The target is Arabidopsis thaliana PAP11 (probable plastid-lipid-associated protein 11, chloroplastic).

Target sequence: CSIFANPAQRAKRKLLELISEEDRGLRTQKDPKKRDEIVNAIESMTVIGRSSITTDDSLSATWRLLWTTEKEQLFIIEKAGLFGTTAGDVLQVIDVNKRILNNVITFPPDGVFFVRSDIDIASPQRVNFRFNSAVLRGKNWELPLPPFGKGWFENVYMDGEIRVAKDIRGDYLIVDRAPYNWTESFV

Starting antibody Fv, numbered sequentially along each chain: VH: QVQLQESGPGLVKPSQTLSLTCTVSGYTFDDHYIHWVRQAPGQGLEWMGLINPSGPYTNYNQKFKDRLTISKDTSKNQVVLTMTNMDPVDTATYYCARDISDYEFYYGMDVWGHGTLVTVSS VL: DIVMTQTPLSLPVTPGEPASISCRASQSVDDWLAWYQQKPGQAPRLLIYDASNRATGIPPRFSGSGYGTDFTLTINNIESEDAAYYFCQQYNNWPYTFGEGTKVEIK

Here is the predicted structure of the unmutated complex.
């Protein structure tokens, strides 16, 4: 038998092991050695994913945060105690055909921070996004917030389970496909 | 007020390693991306790389990736550029610059250091 | 790398008149484009980001326009202090790249 039949699976397993105990990135923020290990593992995934199309219909999914360097998401997750709760699943809900991306941070049982975006497929691995609106919602109240900005990310690796992205600011995002679909149910 | 100041040697011999320090003040050091940009005498600007606000993640211009390192020392409010195997073509004024981008998605290098001239000559 | 080409390279101007500087990208950069001003012996100063948004503290006589490959910086009512080099810079692709610069001079 040949272990060379799955070099992608070995690299993916290593990455997932490296990030598994990092509290979605909160622990990594204070550990430069661990971050260097993870970045090196991401580079291996980038090489494997080179030339693949990562913006086809399979990008449409509810994606769940495994690890990120994005400070705004990590800040919200860390400070969830100010809302009397902890952050639940953190999601990116993408529909390529409808050209939408919704960023969702859940705060069980009833809280959500939800950012609506338009997206545009710019290349085989590049997605441009522009924020449209944001909402902070609790049990029986809702506060609209004015998001400003736009950006882009490149999915440097994607398969049936995970996606690895790098964005305009040089931040990383690693997500898996949630075993559920999230939809906005408040209209 | 926000200030960035580059410091380091003004003269480096070919093949030696350059180390430049960008010292920042007037804002929360870990809130902004920091870029390094250089400008050869009489020429335009060249982006070298950046370092993210809260960690050691960097992104380098591919031209320099084999010899460039950008690092942070949070205890000293410093960003350090290290470049190995210097060559006379690397003679330039080196700037560090703060990116607008912190918690929002706006871009641009809004505050620059004064620059430091580095001459590479035997 | 995306090449940014500026025209003209030298632009003599008269105070009170408008001036325009062109920047062309070798491939589309959408609106991921900034403009900088650099006076002799000084570091660059950010003028415009996202092709058309003025940075904080920049006078309204500076404006930017364009999308894709063709961009323009316009300076209305030129003042003597506007004599400087002006650079465009794209951030659509890494590495970020700058134009060659346009020298604006009071004639």
């Amino acid at each position: 038998c040949s272990i060379f039949a799955n070099p992608a699976q070995r690299a993916k397993r290593k990455l997932l092991e490296l990030i598994s105990e990092e509290d979605r990135g909160l622990r990594t923020q204070k550990d430069p050695k661990k971050r260097d290990e993870i970045v090196n593992a991401i580079e291996s995934m980038t090489v494997i994913g080179r030339s693949s199309i990562t913006t086809d219909d399979s990008l449409s999914a509810t994606w769940r945060l495994l690890w990120t360097t994005e400070k705004e998401q990590l800040f919200i997750i860390e400070k969830a105690g100010l809302f009397g709760t902890t952050a639940g699943d953190v999601l990116q809900v993408i529909d390529v055909n409808k050209r939408i991306l919704n960023n969702v941070i859940t705060f069980p049982p009833d809280g959500v921070f939800f950012v609506r975006s338009d997206i545009d497929i710019a290349s085989p691995q590049r997605v441009n996004f522009r924020f449209n609106s944001a909402v902070l919602r609790g049990k029986n109240w809702e506060l609209p917030l004015p998001p400003f900005g736009k950006g882009w990310f490149e999915n440097v690796y994607m398969d049936g389970e995970i996606r690895v992205a790098k964005d305009i600011r040089g931040d990383y995002l690693i997500v898996d496909r949630a075993p559920y679909n999230w939809t906005e149910s408040f209209v | 007020q926000v200030q960035l100041q580059e410091s380091g040697p003004g003269l480096v011999k070919p093949s030696q390693t350059l180390s430049l320090t960008c010292t920042v003040s007037g804002y929360t050091f870990d809130d902004h991306y920091i870029h390094w940009v250089r400008q050869a005498p009489g020429q335009g600007l060249e982006w070298m790389g950046l370092i993210n606000p809260s960690g050691p993640y960097t992104n380098y211009n591919q031209k320099f990736k084999d010899r460039l390192t950008i690092s942070k020392d949070t205890s000293k409010n410093q960003v350090v550029l290290t470049m190995t195997n210097m060559d006379p073509v690397d003679t330039a004024t080196y700037y560090c610059a703060r990116d607008i981008s912190d918690y929002e998605f706006y871009y641009g290098m809004d505050v620059w250091g004064h620059g430091t001239l580095v001459t590479v000559s035997s | 790398d995306i090449v940014m080409t500026q025209t003209p390279l030298s632009l003599p101007v008269t105070p009170g008149e408008p001036a325009s500087i062109s920047c062309r990208a070798s491939q589309s950069v959408d609106d991921w484009l900034a403009w900088y001003q650099q006076k002799p012996g000084q570091a660059p100063r950010l003028l415009i980001y996202d092709a058309s948004n003025r940075a904080t503290g920049i006078p309204p006589r500076f404006s930017g326009s364009g999308y894709g490959t063709d961009f323009t910086l316009t300076i209305n009512n030129i003042e003597s202090e506007d004599a400087a080099y002006y650079f465009c810079q794209q951030y659509n692709n890494w590495p970020y790249t700058f134009g060659e610069g346009t020298k604006v001079e009071i004639k």

Every structure and binding outcome described here is predicted by computation rather than measured.

The first variant, VL D31K, reverses the charge of an aspartate that forms a salt bridge with the target's Lys150. The modelled interaction gets much weaker, and the antibody can no longer be placed reliably. Most likely, the replacement turns an attraction into a repulsion between two lysines.

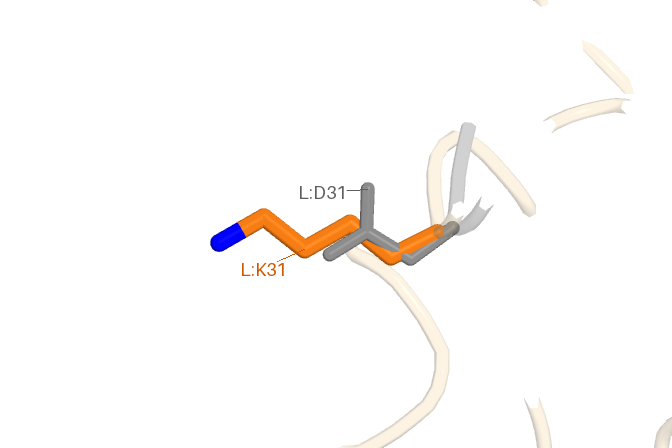
VL D31K, with the old binder overlaid on the new pose, the old side chain gray and the new one orange; target residues, blue in close-ups, are too distant to appear here. In every panel, a dashed line is a polar contact in that particular model; the text goes by what most predictions agree on, which may be fewer bonds.

VH I100K puts a lysine in CDR-H3, in place of an isoleucine that has no persistent contact with the target. The modelled interface is about as good as before, so the starting design remains the incumbent. The lysine finds no lasting partner either. VH Asn52 gains a hydrogen bond to the backbone of target Thr69 while VH Tyr107 loses one to that of target Lys150, and such shifts may cancel out.

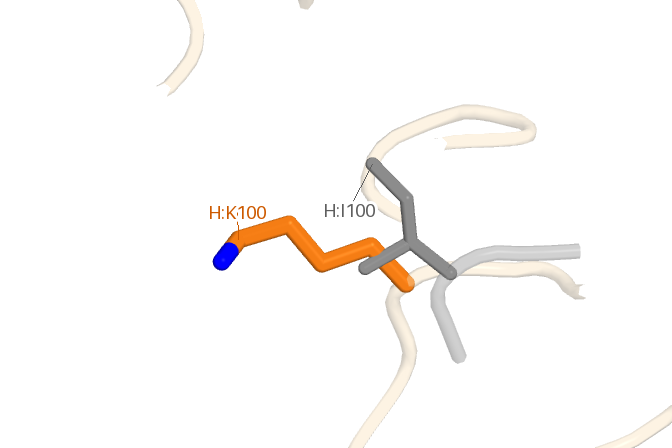
VH I100K, with no target residue near enough to draw.

VH Y107Q replaces that tyrosine, which, besides its hydrogen bond, lies against target Lys150, Ile168 and Arg169. The modelled interface deteriorates sharply, leaving no dependable binding mode. Glutamine can still form hydrogen bonds, which suggests that the missing ingredient is the broad aromatic ring.

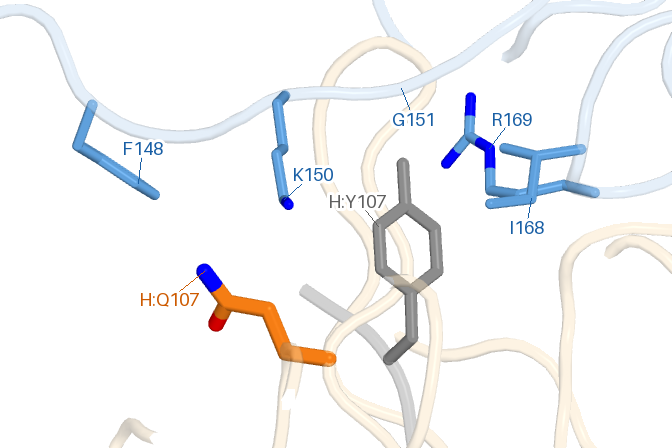
VH Y107Q among target Phe148, Lys150, Gly151, Ile168 and Arg169.

With VH I100S, the noncontacting isoleucine becomes a small polar residue. The modelled interaction gets stronger, and this variant becomes the incumbent. Serine has no stable contact of its own, but VH Tyr33 now rests against target Lys71 and Asp171, and VH Asn52 bonds to the backbone of target Thr69, at the cost of some CDR-H3 contacts. The effect seems indirect: a small side chain may let the loops settle in a way that neither isoleucine nor lysine allows.

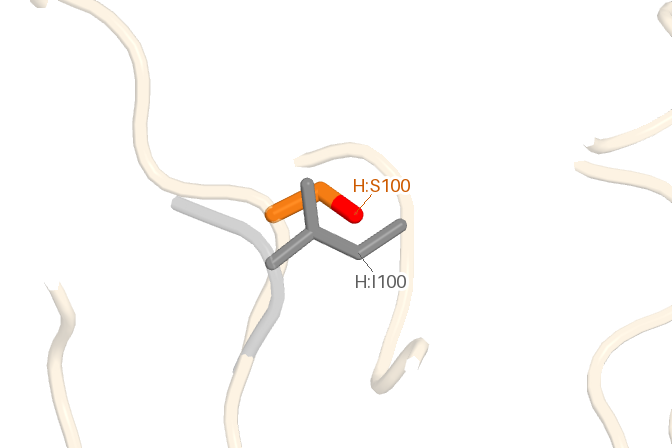
VH I100S, with no target residue within drawing range.

In CDR-L3, VL W94Q removes an indole that covers target Trp152, Ile168, Arg169 and Gly170. The strength of the modelled interaction hardly changes, and the tryptophan is kept. Glutamine only grazes the last three of those residues. New packing elsewhere may compensate, with VH Asn59 meeting target Gly170 and VH Glu104 meeting target Glu72 and Phe131.

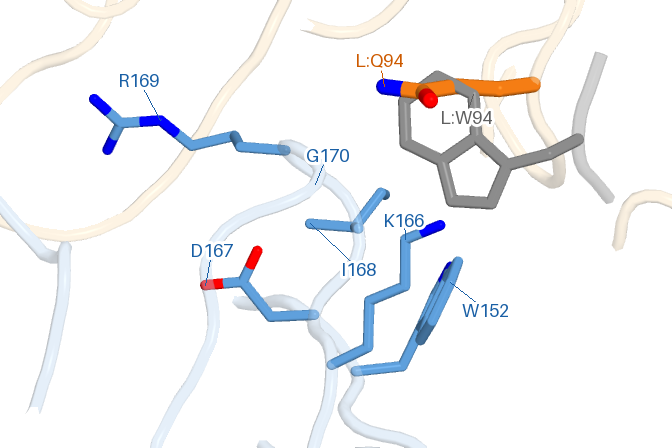
VL W94Q beside target Trp152 and the stretch from Lys166 to Gly170.

VH Y107Q comes up again, now in the VH Ser100 background, where the tyrosine merely brushes target Phe148, Gly149 and Lys150. The result is a far weaker modelled interaction, with no well-defined placement of the antibody. Such light contacts do not explain so large a loss; perhaps the ring helps hold CDR-H3 in shape.

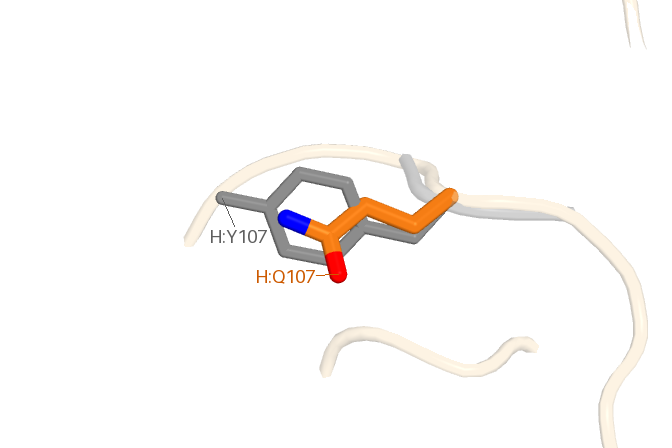
VH Y107Q, with the old binder superimposed on the new pose and no target residue close enough to show.

VH P56G alters a CDR-H2 proline that leans on target Arg35 and hydrogen-bonds to it through the backbone. The modelled interface improves, and the glycine is carried forward. The backbone bond survives, while VH Ser54 gains a hydrogen bond to target Gln29 and VH Tyr57 packs against target Val39. Glycine's conformational freedom plausibly lets the loop fit this helical surface more closely.

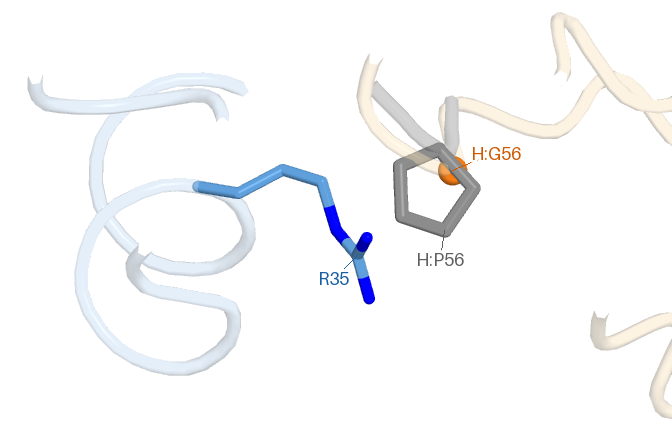
VH P56G next to target Arg35.

VH L50F/S54E changes a leucine at the fringe of target Arg169 and a serine that hydrogen-bonds to target Gln29 and touches Lys71. Together they make the modelled interaction much weaker. Locally both look reasonable: phenylalanine lies against Arg169, and glutamate keeps a bond to Gln29 and adds a salt bridge to Lys71. However, VH Tyr33 loses its packing against target Lys71 and Asp171, and VH Asn52 its bond to target Thr69. The larger side chains may displace their neighbours, though neither can be blamed alone.

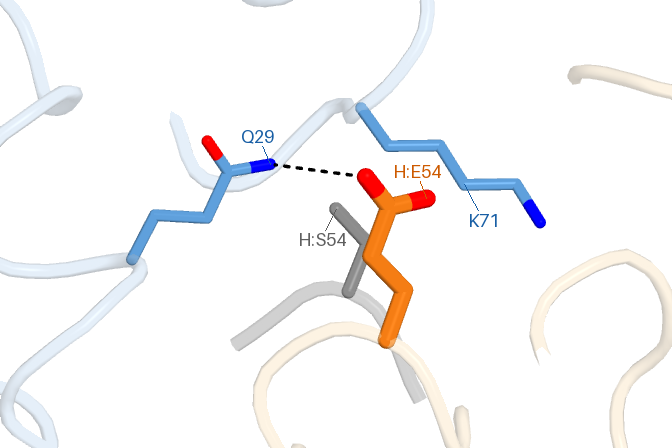
VH S54E with target Gln29 and Lys71.

VH S54H replaces only the serine facing target Gln29 and Lys71. The modelled interface neither improves nor deteriorates appreciably, and the incumbent stands. Histidine also bonds to Gln29 and touches Lys71, so the position apparently has room for a larger polar residue that does the same job.

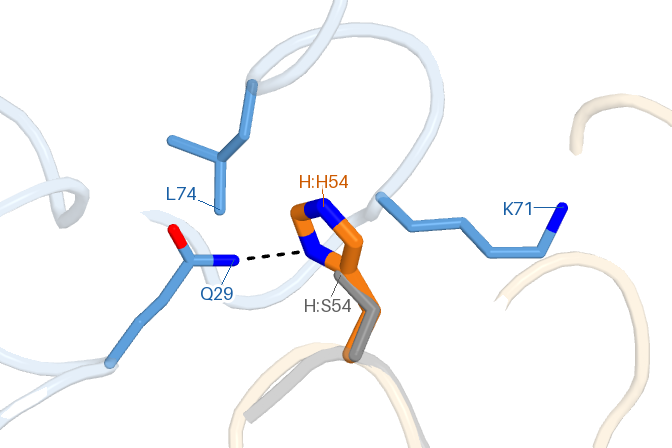
VH S54H with target Gln29, Lys71 and Leu74.

VH L50K/G55Q replaces the leucine that skims target Arg169 and a glycine whose backbone bonds to target Arg35. Here the modelled interface deteriorates severely, and no trustworthy pose emerges. Lysine could repel Arg169, or glutamine could disfavor a backbone turn that glycine adopts easily; the pair does not separate these possibilities.

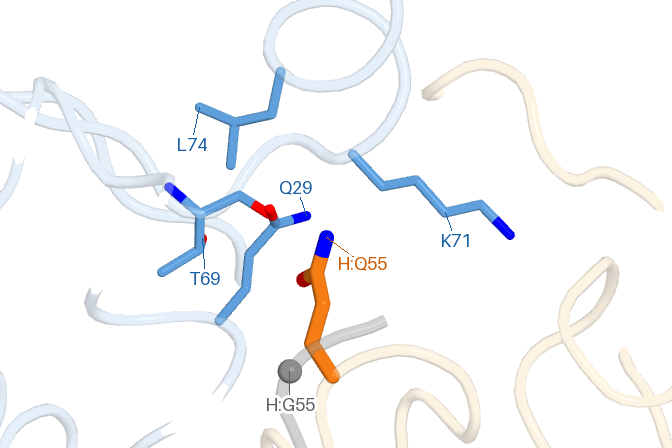
VH G55Q with target Gln29, Thr69, Lys71 and Leu74.

VH L50I/E104L changes the same leucine near target Arg169, along with a CDR-H3 glutamate that sits against target Glu70. The modelled interaction gets stronger, and both replacements enter the incumbent. Isoleucine packs against Arg169, the new leucine lightly touches target Asp167, Ile168 and Arg169, and VH Pro53 now meets target Lys71. Relief of the repulsion between the glutamates is one plausible reason and better packing at VH position 50 another, but neither is isolated.

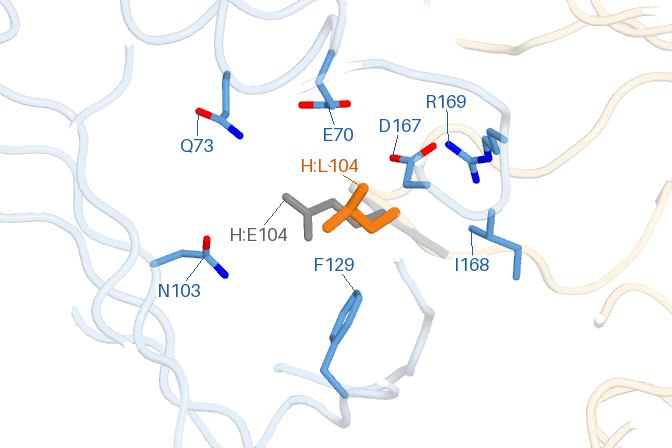
VH E104L amid target residues including Glu70, Asp167, Ile168 and Arg169.

VH S101E introduces a charge where serine makes only glancing contact with target Arg169. The modelled interaction stays about level, so the serine remains. Glutamate forms a salt bridge with target Lys71 but also approaches Glu70 and Glu72, and on this mixed patch attraction and repulsion probably offset each other.

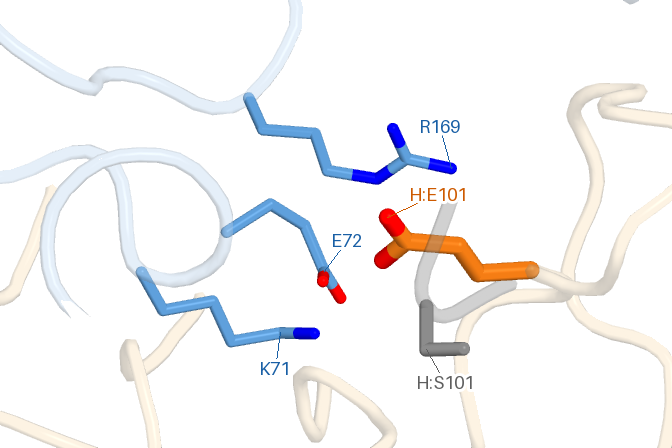
VH S101E with target Lys71, Glu72 and Arg169.

VH I50L/Y106D reverts the isoleucine lying against target Arg169 and replaces a tyrosine resting on target Ile168. This weakens the modelled interaction. Neither new residue holds a contact, and the antibody docks differently. Aspartate is an unlikely partner for a hydrophobic isoleucine, but the accompanying reversion and altered pose leave the cause uncertain.

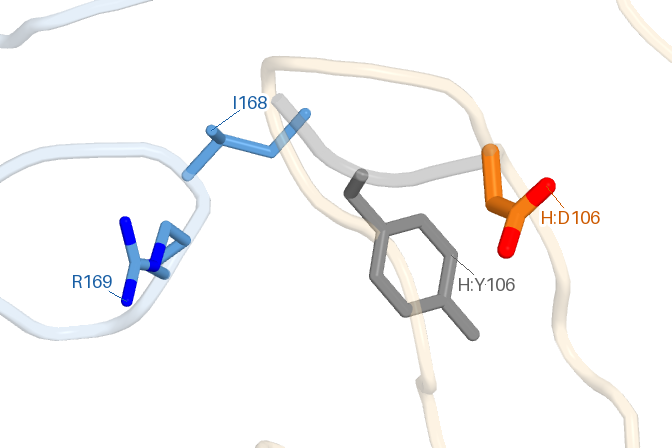
VH Y106D with target Ile168 and Arg169.

VH S101N exchanges the serine at the edge of target Arg169 for a neutral amide. The quality of the modelled interface is essentially unchanged, and the replacement is not kept. Asparagine packs against Arg169, but VH Ile50 loses its contact there and VH Phe105 leaves target Phe131 and Lys150, which looks like an even trade.

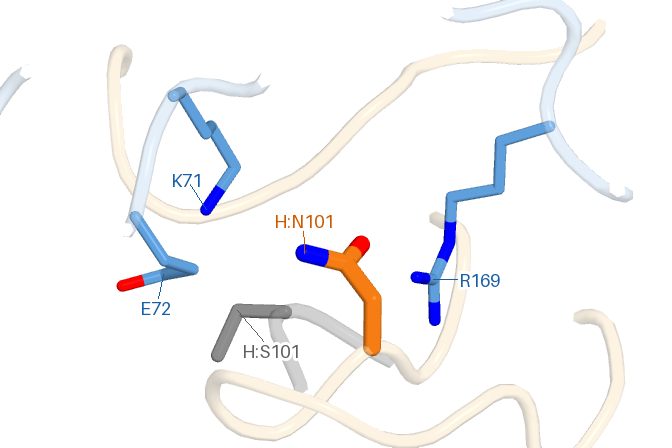
VH S101N with target Lys71, Glu72 and Arg169.

The best design overall carries VH L50I/P56G/I100S/E104L with VL unchanged. Its modelled interaction is far stronger than that of the start, and its interface is predicted with confidence.

Its sequence: VH: QVQLQESGPGLVKPSQTLSLTCTVSGYTFDDHYIHWVRQAPGQGLEWMGIINPSGGYTNYNQKFKDRLTISKDTSKNQVVLTMTNMDPVDTATYYCARDSSDYLFYYGMDVWGHGTLVTVSS VL: DIVMTQTPLSLPVTPGEPASISCRASQSVDDWLAWYQQKPGQAPRLLIYDASNRATGIPPRFSGSGYGTDFTLTINNIESEDAAYYFCQQYNNWPYTFGEGTKVEIK

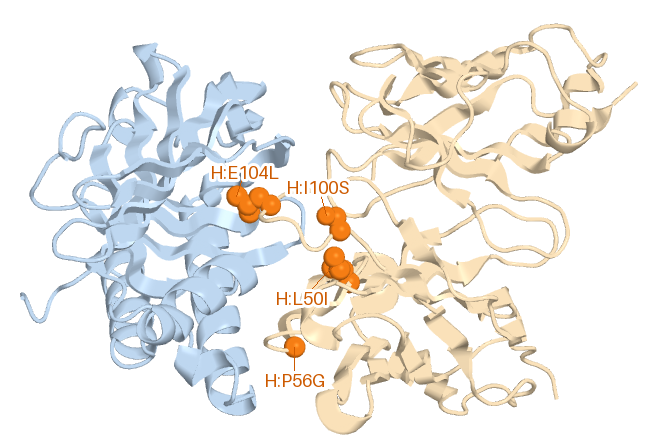
The whole final complex, with the target pale blue, the binder pale orange and the side chains that differ from the start as orange spheres.

The predictions favor a binder that surrounds PAP11's Ile168 and Arg169, and its stretch from Phe148 to Trp152, with aromatic side chains. VH Tyr33, Phe105 and Tyr106 and VL Trp32 and Trp94 supply these, although the last tolerates glutamine. VH Tyr107 is worth keeping even where its direct contacts are slight. Acidic residues complete this surface, with VL Asp31 pairing with target Lys150 and VH Asp99 with target Arg169.

Against the target's helical Arg35 and Val39, the models favor backbone hydrogen bonds from VH Gly55 and Gly56 and packing from VH Tyr57, while VH Asn52 bonds to target Thr69 and Asp171. They also prefer a small residue at VH position 100 and, as a pair, aliphatic VH Ile50 and Leu104. They argue against a positive charge facing target Lys150 and, less certainly because the replacements came in pairs, against an aromatic or basic residue at VH 50 or an acid at VH 106. No variant that adds a salt bridge to target Lys71 improves the modelled interface, so a charge placed there should be weighed against the flanking glutamates and the contacts it may disturb.